# Editing a nanobody against a TACO1/YebC-like protein

The target was the TACO1/YebC-like second and third domain-containing protein.

Target sequence: MPADNIKRNIDKATGNLEGVTYEEIRYEGYGVGGAAVMIDTMTDNKVRTVAEIRHILSKNGGNLGTDGSVAFQFQHCGQFFFAPGTDENKLMEVALEAGAQDVIVHDDGSQEVLCAPNDFEAIQTAFAQAGLKAELAQITMRAENTIELSEEEAQKMQKLLDALEEQDDVQDVYHNAELDV

Starting nanobody, numbered sequentially rather than by an antibody scheme: EVQLVESGGGLVQPGGSLRLSCAASGVTFDDNLMGWFRQAPGKGREFVATHRDTGDGSRTNYADSVKGRFTISRDNAGNSVYLQMNSLRAEDTAVYYCLFARPDDSDPYNYTKYWGQGTQVTVSS

Structure prediction before any mutation:
């Protein structure tokens, strides 16, 4: 009699026979070049999910870490990106008035606005009312320290990220690698 | 208030050793992390090593560039962290910053972080 009969009897005794329960699980580890990687999942089978994630990481130059190994390198925040050429003075005024925590002008002329997650919707509304359109607006885990990868490493890192994101259980992947250089 | 005081930096020959210390005050021992980052001239701040102390044990993590050469340790009181640096190379030349981090009270997905002033490590013949 296979293990399925034993599991079915346990599920029956616990009242789990009829339902599938999904669980939110965050995994932490390292990618190419030691880049920090954080992986949010929604899974009905955590044994399968962790095995798949460990395999992908190990196959692609990384490894799975423990809880809390890389989370401190990220900031939970609301984030808005604006294209180069967006009026810097107007963006700064609207963002700060709406309660943004930071406005960053990047070397390529793009601009980034950071806020507390709880302020995200109010700030998004303020931008819309001012006619300022973000190219990207999200609540995310933003890396505070980035790691530069060689062109070869960046390609390998992108392959690792693609493999993670293709997994059905994976919802979001965060990392601190600089990939566009 | 949390304060971090670093010591142990200096000039050392390639292949030599140094031991960095970081004493923390104003900290609690609930689920927190201490560690080391470093910054070479013209570079970003690079992760070196961390020690996380939880209710069910301790965990260490190392950057690949220092595995096998550096050892992080933390005293039983949890107020000090140490970095034993062996087999030092010119590439290890940097300002080393102590870190204390704990989960935010208001956002469990975020960390409150405190940094020390840095201590210079120079590896030169």
């Amino acid at each position: 009699m296979p293990a399925d009969n034993i599991k079915r009897n346990i599920d029956k005794a616990t009242g789990n026979l009829e339902g599938v329960t999904y669980e939110e699980i965050r995994y932490e580890g390292y990618g190419v070049g030691g880049a920090a990687v954080m992986i949010d999942t929604m899974t009905d089978n955590k044994v399968r999910t962790v095995a798949e994630i460990r395999h992908i990481l190990s196959k692609n130059g990384g490894n799975l870490g423990t809880d809390g190994s890389v989370a401190f390198q990220f900031q939970h925040c609301g984030q808005f990106f604006f294209a180069p050429g967006t009026d810097e003075n107007k963006l700064m005024e609207v963002a700060l008035e709406a309660g943004a925590q930071d406005v960053i002008v990047h070397d390529d002329g793009s601009q980034e606005v950071l806020c507390a997650p709880n302020d995200f919707e109010a700030i998004q509304t303020a931008f819309a009312q001012a006619g300022l359109k973000a190219e990207l607006a999200q609540i995310t885990m933003r890396a505070e320290n980035t790691i530069e990868l060689s062109e070869e490493e960046a390609q390998k890192m992108q392959k690792l990220l693609d493999a993670l994101e293709e997994q059905d259980d994976v919802q979001d992947v965060y990392h601190n690698a600089e990939l566009d250089v | 208030e949390v304060q971090l005081v670093e010591s142990g930096g200096g000039l050392v020959q390639p292949g030599g050793s140094l031991r960095l210390s970081c004493a923390a005050s104003g900290v609690t021992f609930d689920d927190n992390l201490m560690g080391w980052f470093r910054q070479a001239p013209g570079k970003g701040r690079e992760f070196v090593a961390t020690h996380r102390d939880t209710g069910d044990g301790s965990r260490t993590n190392y950057a690949d560039s220092v595995k096998g050469r550096f050892t992080i340790s933390r005293d039983n009181a949890g107020n000090s962290v140490y970095l034993q640096m062996n087999s030092l190379r010119a590439e290890d030349t940097a300002v080393y910053y102590c870190l204390f981090a704990r989960p935010d009270d208001s956002d469990p997905y975020n960390y409150t972080k405190y940094w020390g002033q840095g201590t210079q490590v120079t590896v030169s013949s």

All structures and binding effects described here were computed, not measured.

## Step 1: Arg52His

Arg52, in the binder's CDR2, hydrogen-bonded to the backbone of target Asp67 and lay against target Gly68. With histidine there, predicted binding was improved, and this design became the parent for further edits. His52 kept the Gly68 contact without the hydrogen bond, so a compact ring may have suited this target loop better than a long, flexible chain.

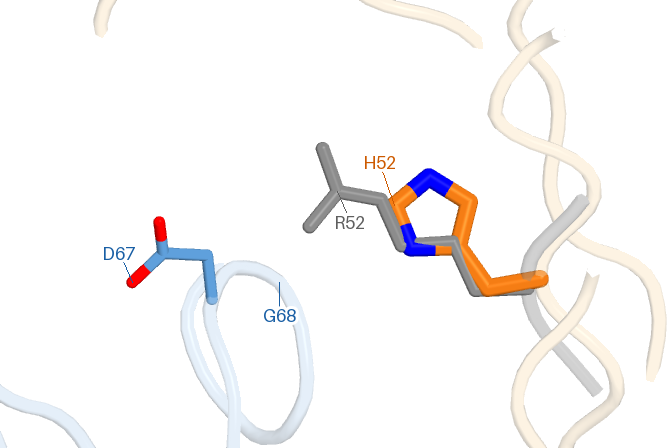
Arg52His beside target Asp67 and Gly68, with the old side chain gray, the new one orange and target residues blue. Each close-up shows one of several predicted models, with close polar atoms joined by dashes; the discussion ignores those that don't recur across predictions.

## Step 2: Leu33Asp, Asn110Ser, Tyr111Glu, Lys113Ile

Leu33 in CDR1 touched target Phe72. In CDR3, Asn110 hydrogen-bonded to the backbone of target His76, Tyr111 covered target Ala71 and Phe72, and Lys113 bonded to the Phe72 backbone while forming a salt bridge with target Glu144.

Predicted binding was greatly reduced, and the parent was kept. The variant could not be placed reliably on the target. Putting two carboxylates beside a phenyl ring and removing the salt bridge were both plausible causes.

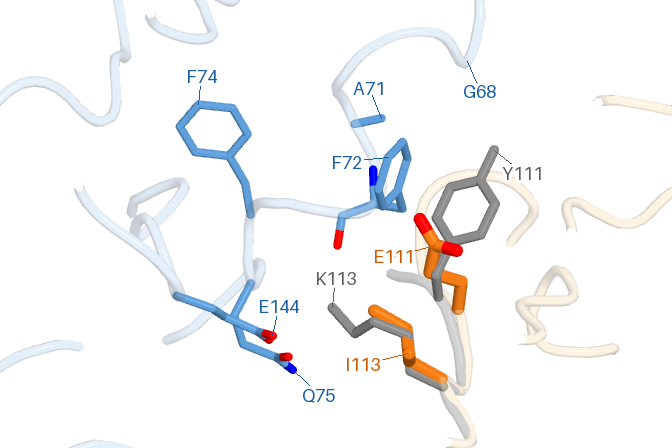
Tyr111Glu and Lys113Ile overlaid on the parent's pose, near target Ala71, Phe72 and Glu144.

## Step 3: Thr50Tyr, Tyr109Leu

Thr50 in CDR2 contacted target Phe72, while Tyr109 in CDR3 rested against target Arg26 and His76. The pair left predicted binding essentially unchanged and was not adopted.

Tyr50 kept the Phe72 contact and reached target Ser69, hydrogen-bonding to its backbone. Leu109 held His76 but lost Arg26, and binder Lys113 added contacts with target Phe72, Phe74 and Glu144. Gains and losses may have cancelled.

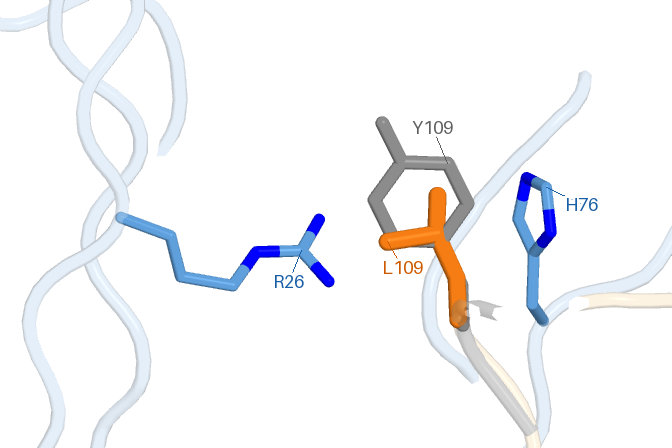
Tyr109Leu with target Arg26 and His76.

## Step 4: Asp107Ser, Tyr111Leu

In CDR3, Asp107 hydrogen-bonded to target His76, and Tyr111 lay over the target's helical Ala71 and Phe72. The variant was predicted to bind far more weakly and was set aside. No dependable binding geometry emerged. Serine lacked the carboxylate offered to histidine, and leucine lacked the broad aromatic face; either loss could have mattered.

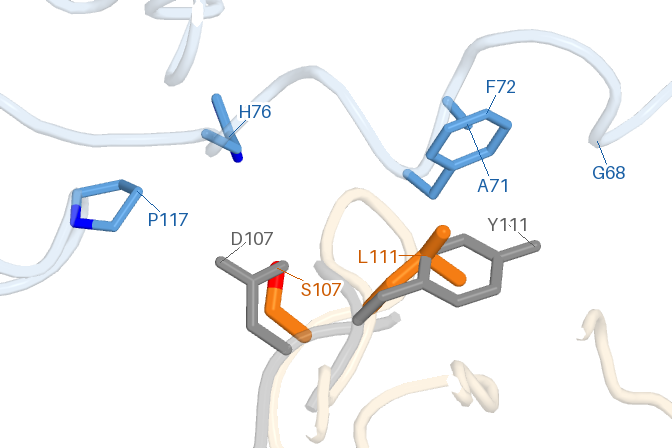
Tyr111Leu and Asp107Ser near target Ala71, Phe72 and His76.

## Step 5: Leu33Ser, Thr50Leu

Binder Leu33 and Thr50 both bordered target Phe72. Replacing them was predicted to be harmful, so the parent stood. Leu50 still touched Phe72, but Ser33 made no stable contact, the binder shifted, and its framework Phe37 lost target Gln73. Serine may have been too small and polar to cover that side of the ring.

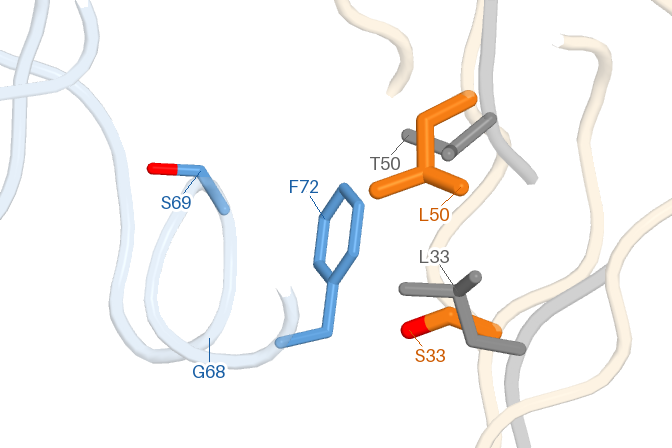
Thr50Leu and Leu33Ser with target Gly68, Ser69 and Phe72.

## Step 6: Leu33Arg, Arg59Ser

Binder Leu33 touched target Phe72, and Arg59 in CDR2 leaned on target Thr66. Together the edits were predicted to be harmless, but offered no clear gain and were not kept.

Arg33 contacted Phe72 and hydrogen-bonded to the backbone of target Gly68, while Ser59 only grazed Thr66. Binder Phe37 lost Phe72, and binder Lys113 settled against target Glu144. Arginine's hydrocarbon stem probably stood in for leucine.

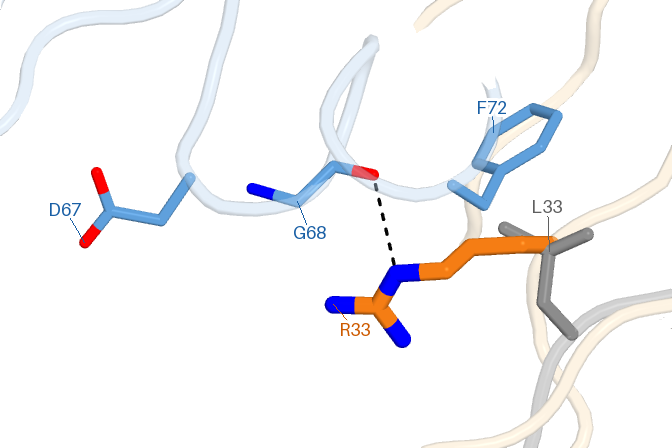
Leu33Arg with target Asp67, Gly68 and Phe72.

## Step 7: Leu33Ile, His52Tyr, Arg59Gln, Tyr111Phe

In the parent, Leu33 met target Phe72, His52 met target Gly68, Arg59 met target Thr66, and Tyr111 met target Ala71 and Phe72. Predicted binding was reduced, and the set was dropped.

Ile33 and Phe111 preserved the old contacts, Tyr52 additionally reached target Asp67, and Gln59 gained hydrogen bonds to Thr66. These contacts did not explain the decline.

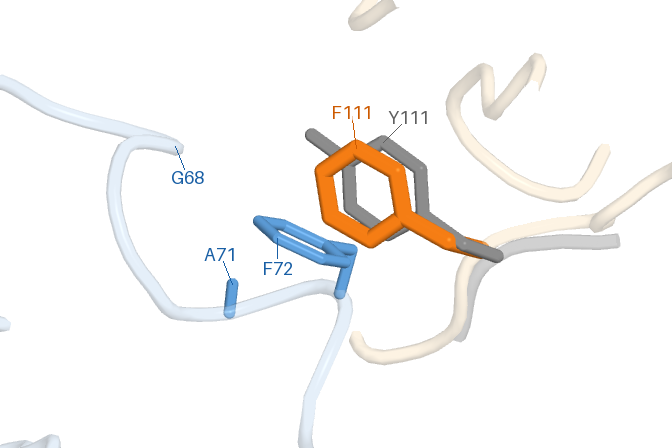
Tyr111Phe beside target Gly68, Ala71 and Phe72.

## Step 8: Leu99Ile, Pro103Lys

Within CDR3, Leu99 touched target Phe72, whereas Pro103 had no consistent target contact. The variant was predicted to bind more tightly and became the parent. Ile99 stayed against Phe72, and Lys103 found no lasting partner. Isoleucine's branching may have fitted the ring better, or removing proline may have relaxed the loop.

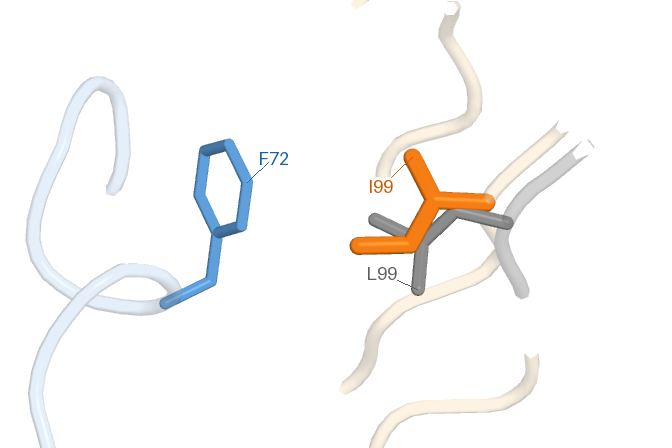
Leu99Ile next to target Phe72.

## Step 9: His52Asn, Lys113Arg

In this parent, His52 touched target Gly68 and hydrogen-bonded to the backbone of target Asp67. Lys113 linked the target's Phe72 backbone and Glu144. The edits were predicted to be harmful and were discarded.

Asn52 merely brushed Asp67 and Gly68. Arg113 kept both links and added a hydrogen bond to the backbone of target Phe74. The contacts pointed toward position 52 as the cost, though neither edit was tested alone.

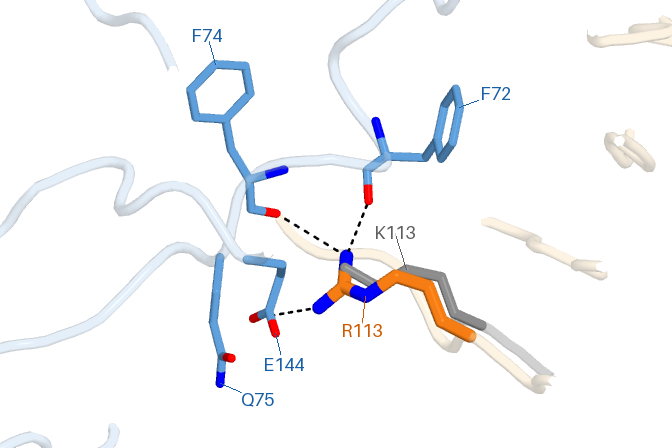
Lys113Arg among target Phe72, Phe74, Gln75 and Glu144.

## Step 10: Leu33Phe, Lys113Phe

Binder Leu33 flanked target Phe72, while Lys113 engaged that residue's backbone and target Glu144. With both changed to phenylalanine, predicted binding was sharply reduced, and the parent remained. The modelled complex was too uncertain to assign contacts. Phe113 could supply neither of lysine's polar interactions, and Phe33 may have crowded the target's ring.

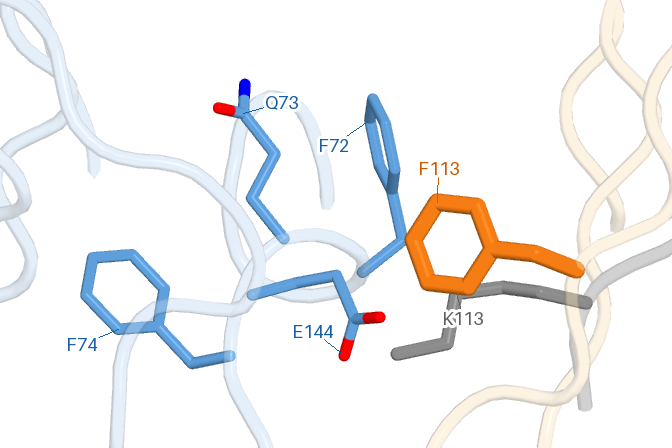
Lys113Phe with target Phe72, Gln73, Phe74 and Glu144.

## Step 11: Leu33Arg, Asp107Val, Tyr109Lys, Asn110Ile

Binder Leu33 contacted target Phe72. Asp107, Tyr109 and Asn110 of CDR3 surrounded target His76, with Tyr109 also reaching target Arg26. This combination was predicted to be very harmful and was rejected.

No trustworthy placement was found. Since Arg33 had been tolerated in step 6, the CDR3 edits were likelier causes: they removed polar groups around His76 and put a positive charge near Arg26.

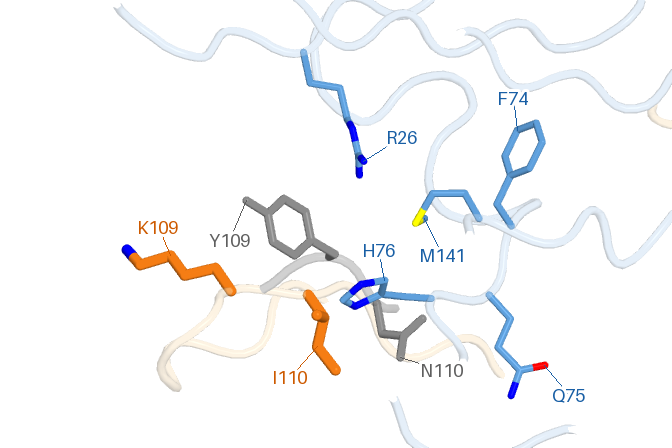
Tyr109Lys and Asn110Ile overlaid on the parent's pose, near target Arg26, Gln75 and His76.

## Step 12: Asp30Ser, Thr112Ile

Neither Asp30 in CDR1 nor Thr112 in CDR3 touched the target consistently. Predicted binding was improved, and both edits entered the parent. The new residues also lacked stable contacts, and binder Tyr109 lost target Arg26. The contacts left the gain unexplained, although an effect on loop shape was possible.

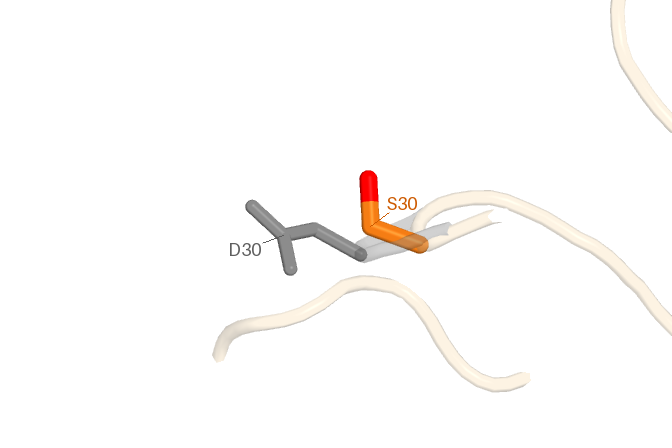
Asp30Ser, with no target residue close enough to be drawn.

## Step 13: Phe29Val, Leu33Ile, Arg102Tyr, Ser106Arg

Binder Leu33 lay against target Phe72, while Phe29 in CDR1 and Arg102 and Ser106 in CDR3 had no regular target partners. The resulting design was predicted to bind more tightly and became the parent.

Ile33 kept the Phe72 contact, and the other new residues made no lasting ones. Binder Tyr109 regained target Arg26, while His52 lost target Gly68. Ile33 had also appeared in the unfavorable step 7, and no single edit could be credited.

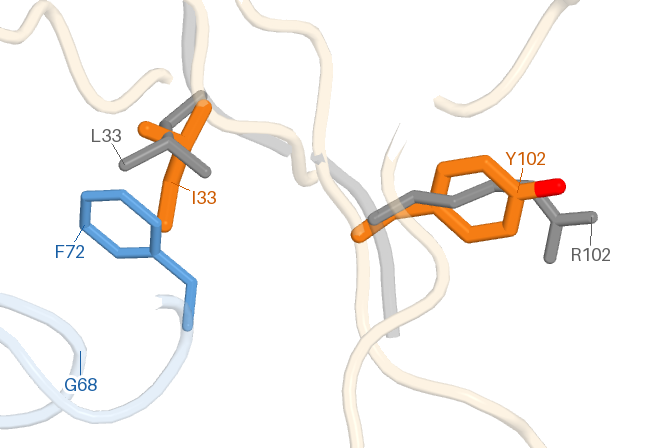
Leu33Ile and Arg102Tyr with target Gly68 and Phe72.

## Step 14: Ile33Glu, Asn110Tyr

Binder Ile33 adjoined target Phe72, and Asn110 hydrogen-bonded to the backbone of target His76. The variant was predicted to bind much more weakly and was not retained. Its position on the target was unresolved. As in step 2, an acid at position 33 coincided with the loss of Asn110's amide, so either could have been responsible.

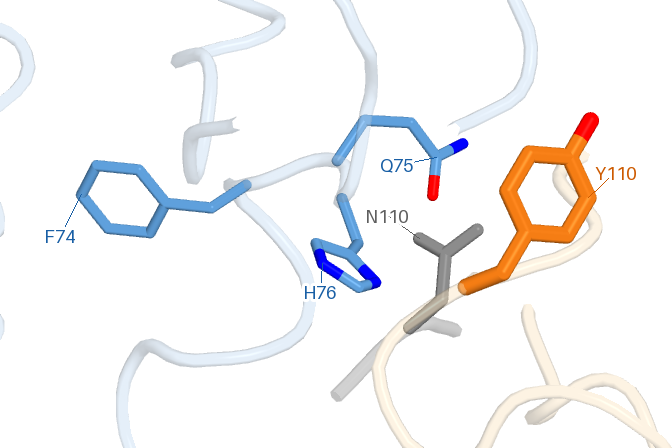
Asn110Tyr beside target Phe74, Gln75 and His76.

## Step 15: Tyr109Ile, Tyr111Arg

Binder Tyr109 rested on target Arg26 and His76, and Tyr111 on target Ala71 and Phe72. Predicted binding was severely reduced, leaving the parent in place. No credible arrangement of the complex emerged. Because leucine at 109 had been tolerated in step 3, exchanging the ring at 111 for a charged chain was the likelier cause.

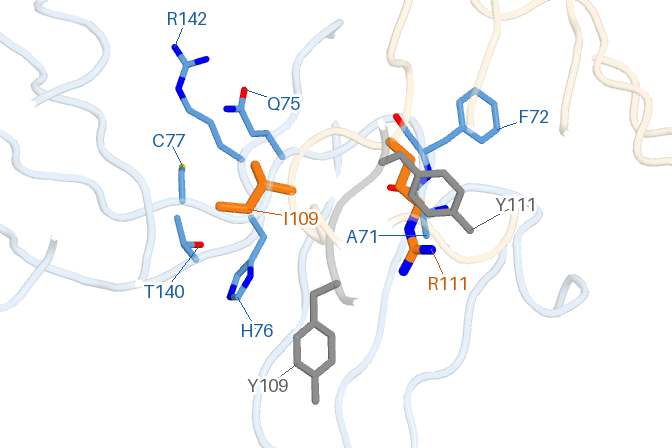
Tyr111Arg and Tyr109Ile overlaid on the parent's pose, near target Ala71, Phe72, His76 and Arg142.

## The final design and what the predictions favored

The best design came from step 13 and was predicted to bind far more tightly than the start, with a confidently modelled interface. It carried Phe29Val, Asp30Ser, Leu33Ile, Arg52His, Leu99Ile, Arg102Tyr, Pro103Lys, Ser106Arg and Thr112Ile.

Final sequence: EVQLVESGGGLVQPGGSLRLSCAASGVTVSDNIMGWFRQAPGKGREFVATHHDTGDGSRTNYADSVKGRFTISRDNAGNSVYLQMNSLRAEDTAVYYCIFAYKDDRDPYNYIKYWGQGTQVTVSS

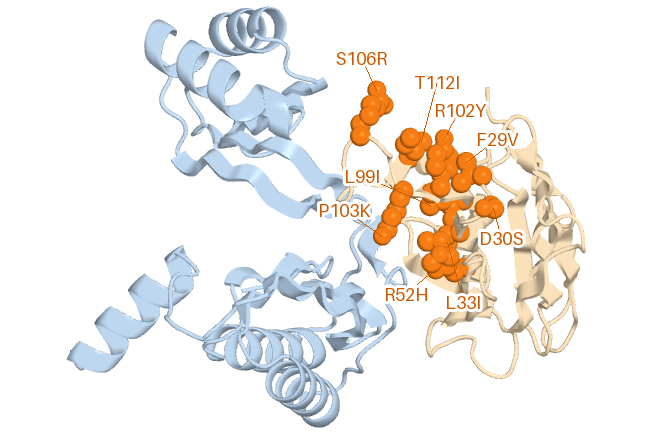
The final complex, with the target pale blue, the binder pale orange and side chains that differ from the start as orange spheres.

The predictions favored a largely nonpolar enclosure for target Phe72, built from binder Ile33, Phe37, Thr50, Ile99 and Tyr111. Branched aliphatic side chains suited positions 33 and 99. Every variant lacking Tyr111 fared worse, though each carried other edits too.

Around this core, the models favored specific partners on the binder: hydrogen-bonding Asp107 and Asn110 for target His76, Tyr109 against target His76 and Arg26, and positively charged Lys113 for target Glu144 and the Phe72 and Phe74 backbone. Binder Arg59 held the target's Thr66 and Asp67. Histidine was preferred at binder position 52, although it made no stable contact in the final model.

Predicted gains came from His52, and from conservative core edits and loop positions outside the contact surface, changed in groups. Judging from combined edits, the changes to avoid were acidic, very small or aromatic residues at 33, non-aromatic residues at 111, hydrophobic residues at 113, and loss of the hydrogen-bonding side chains at 107 and 110.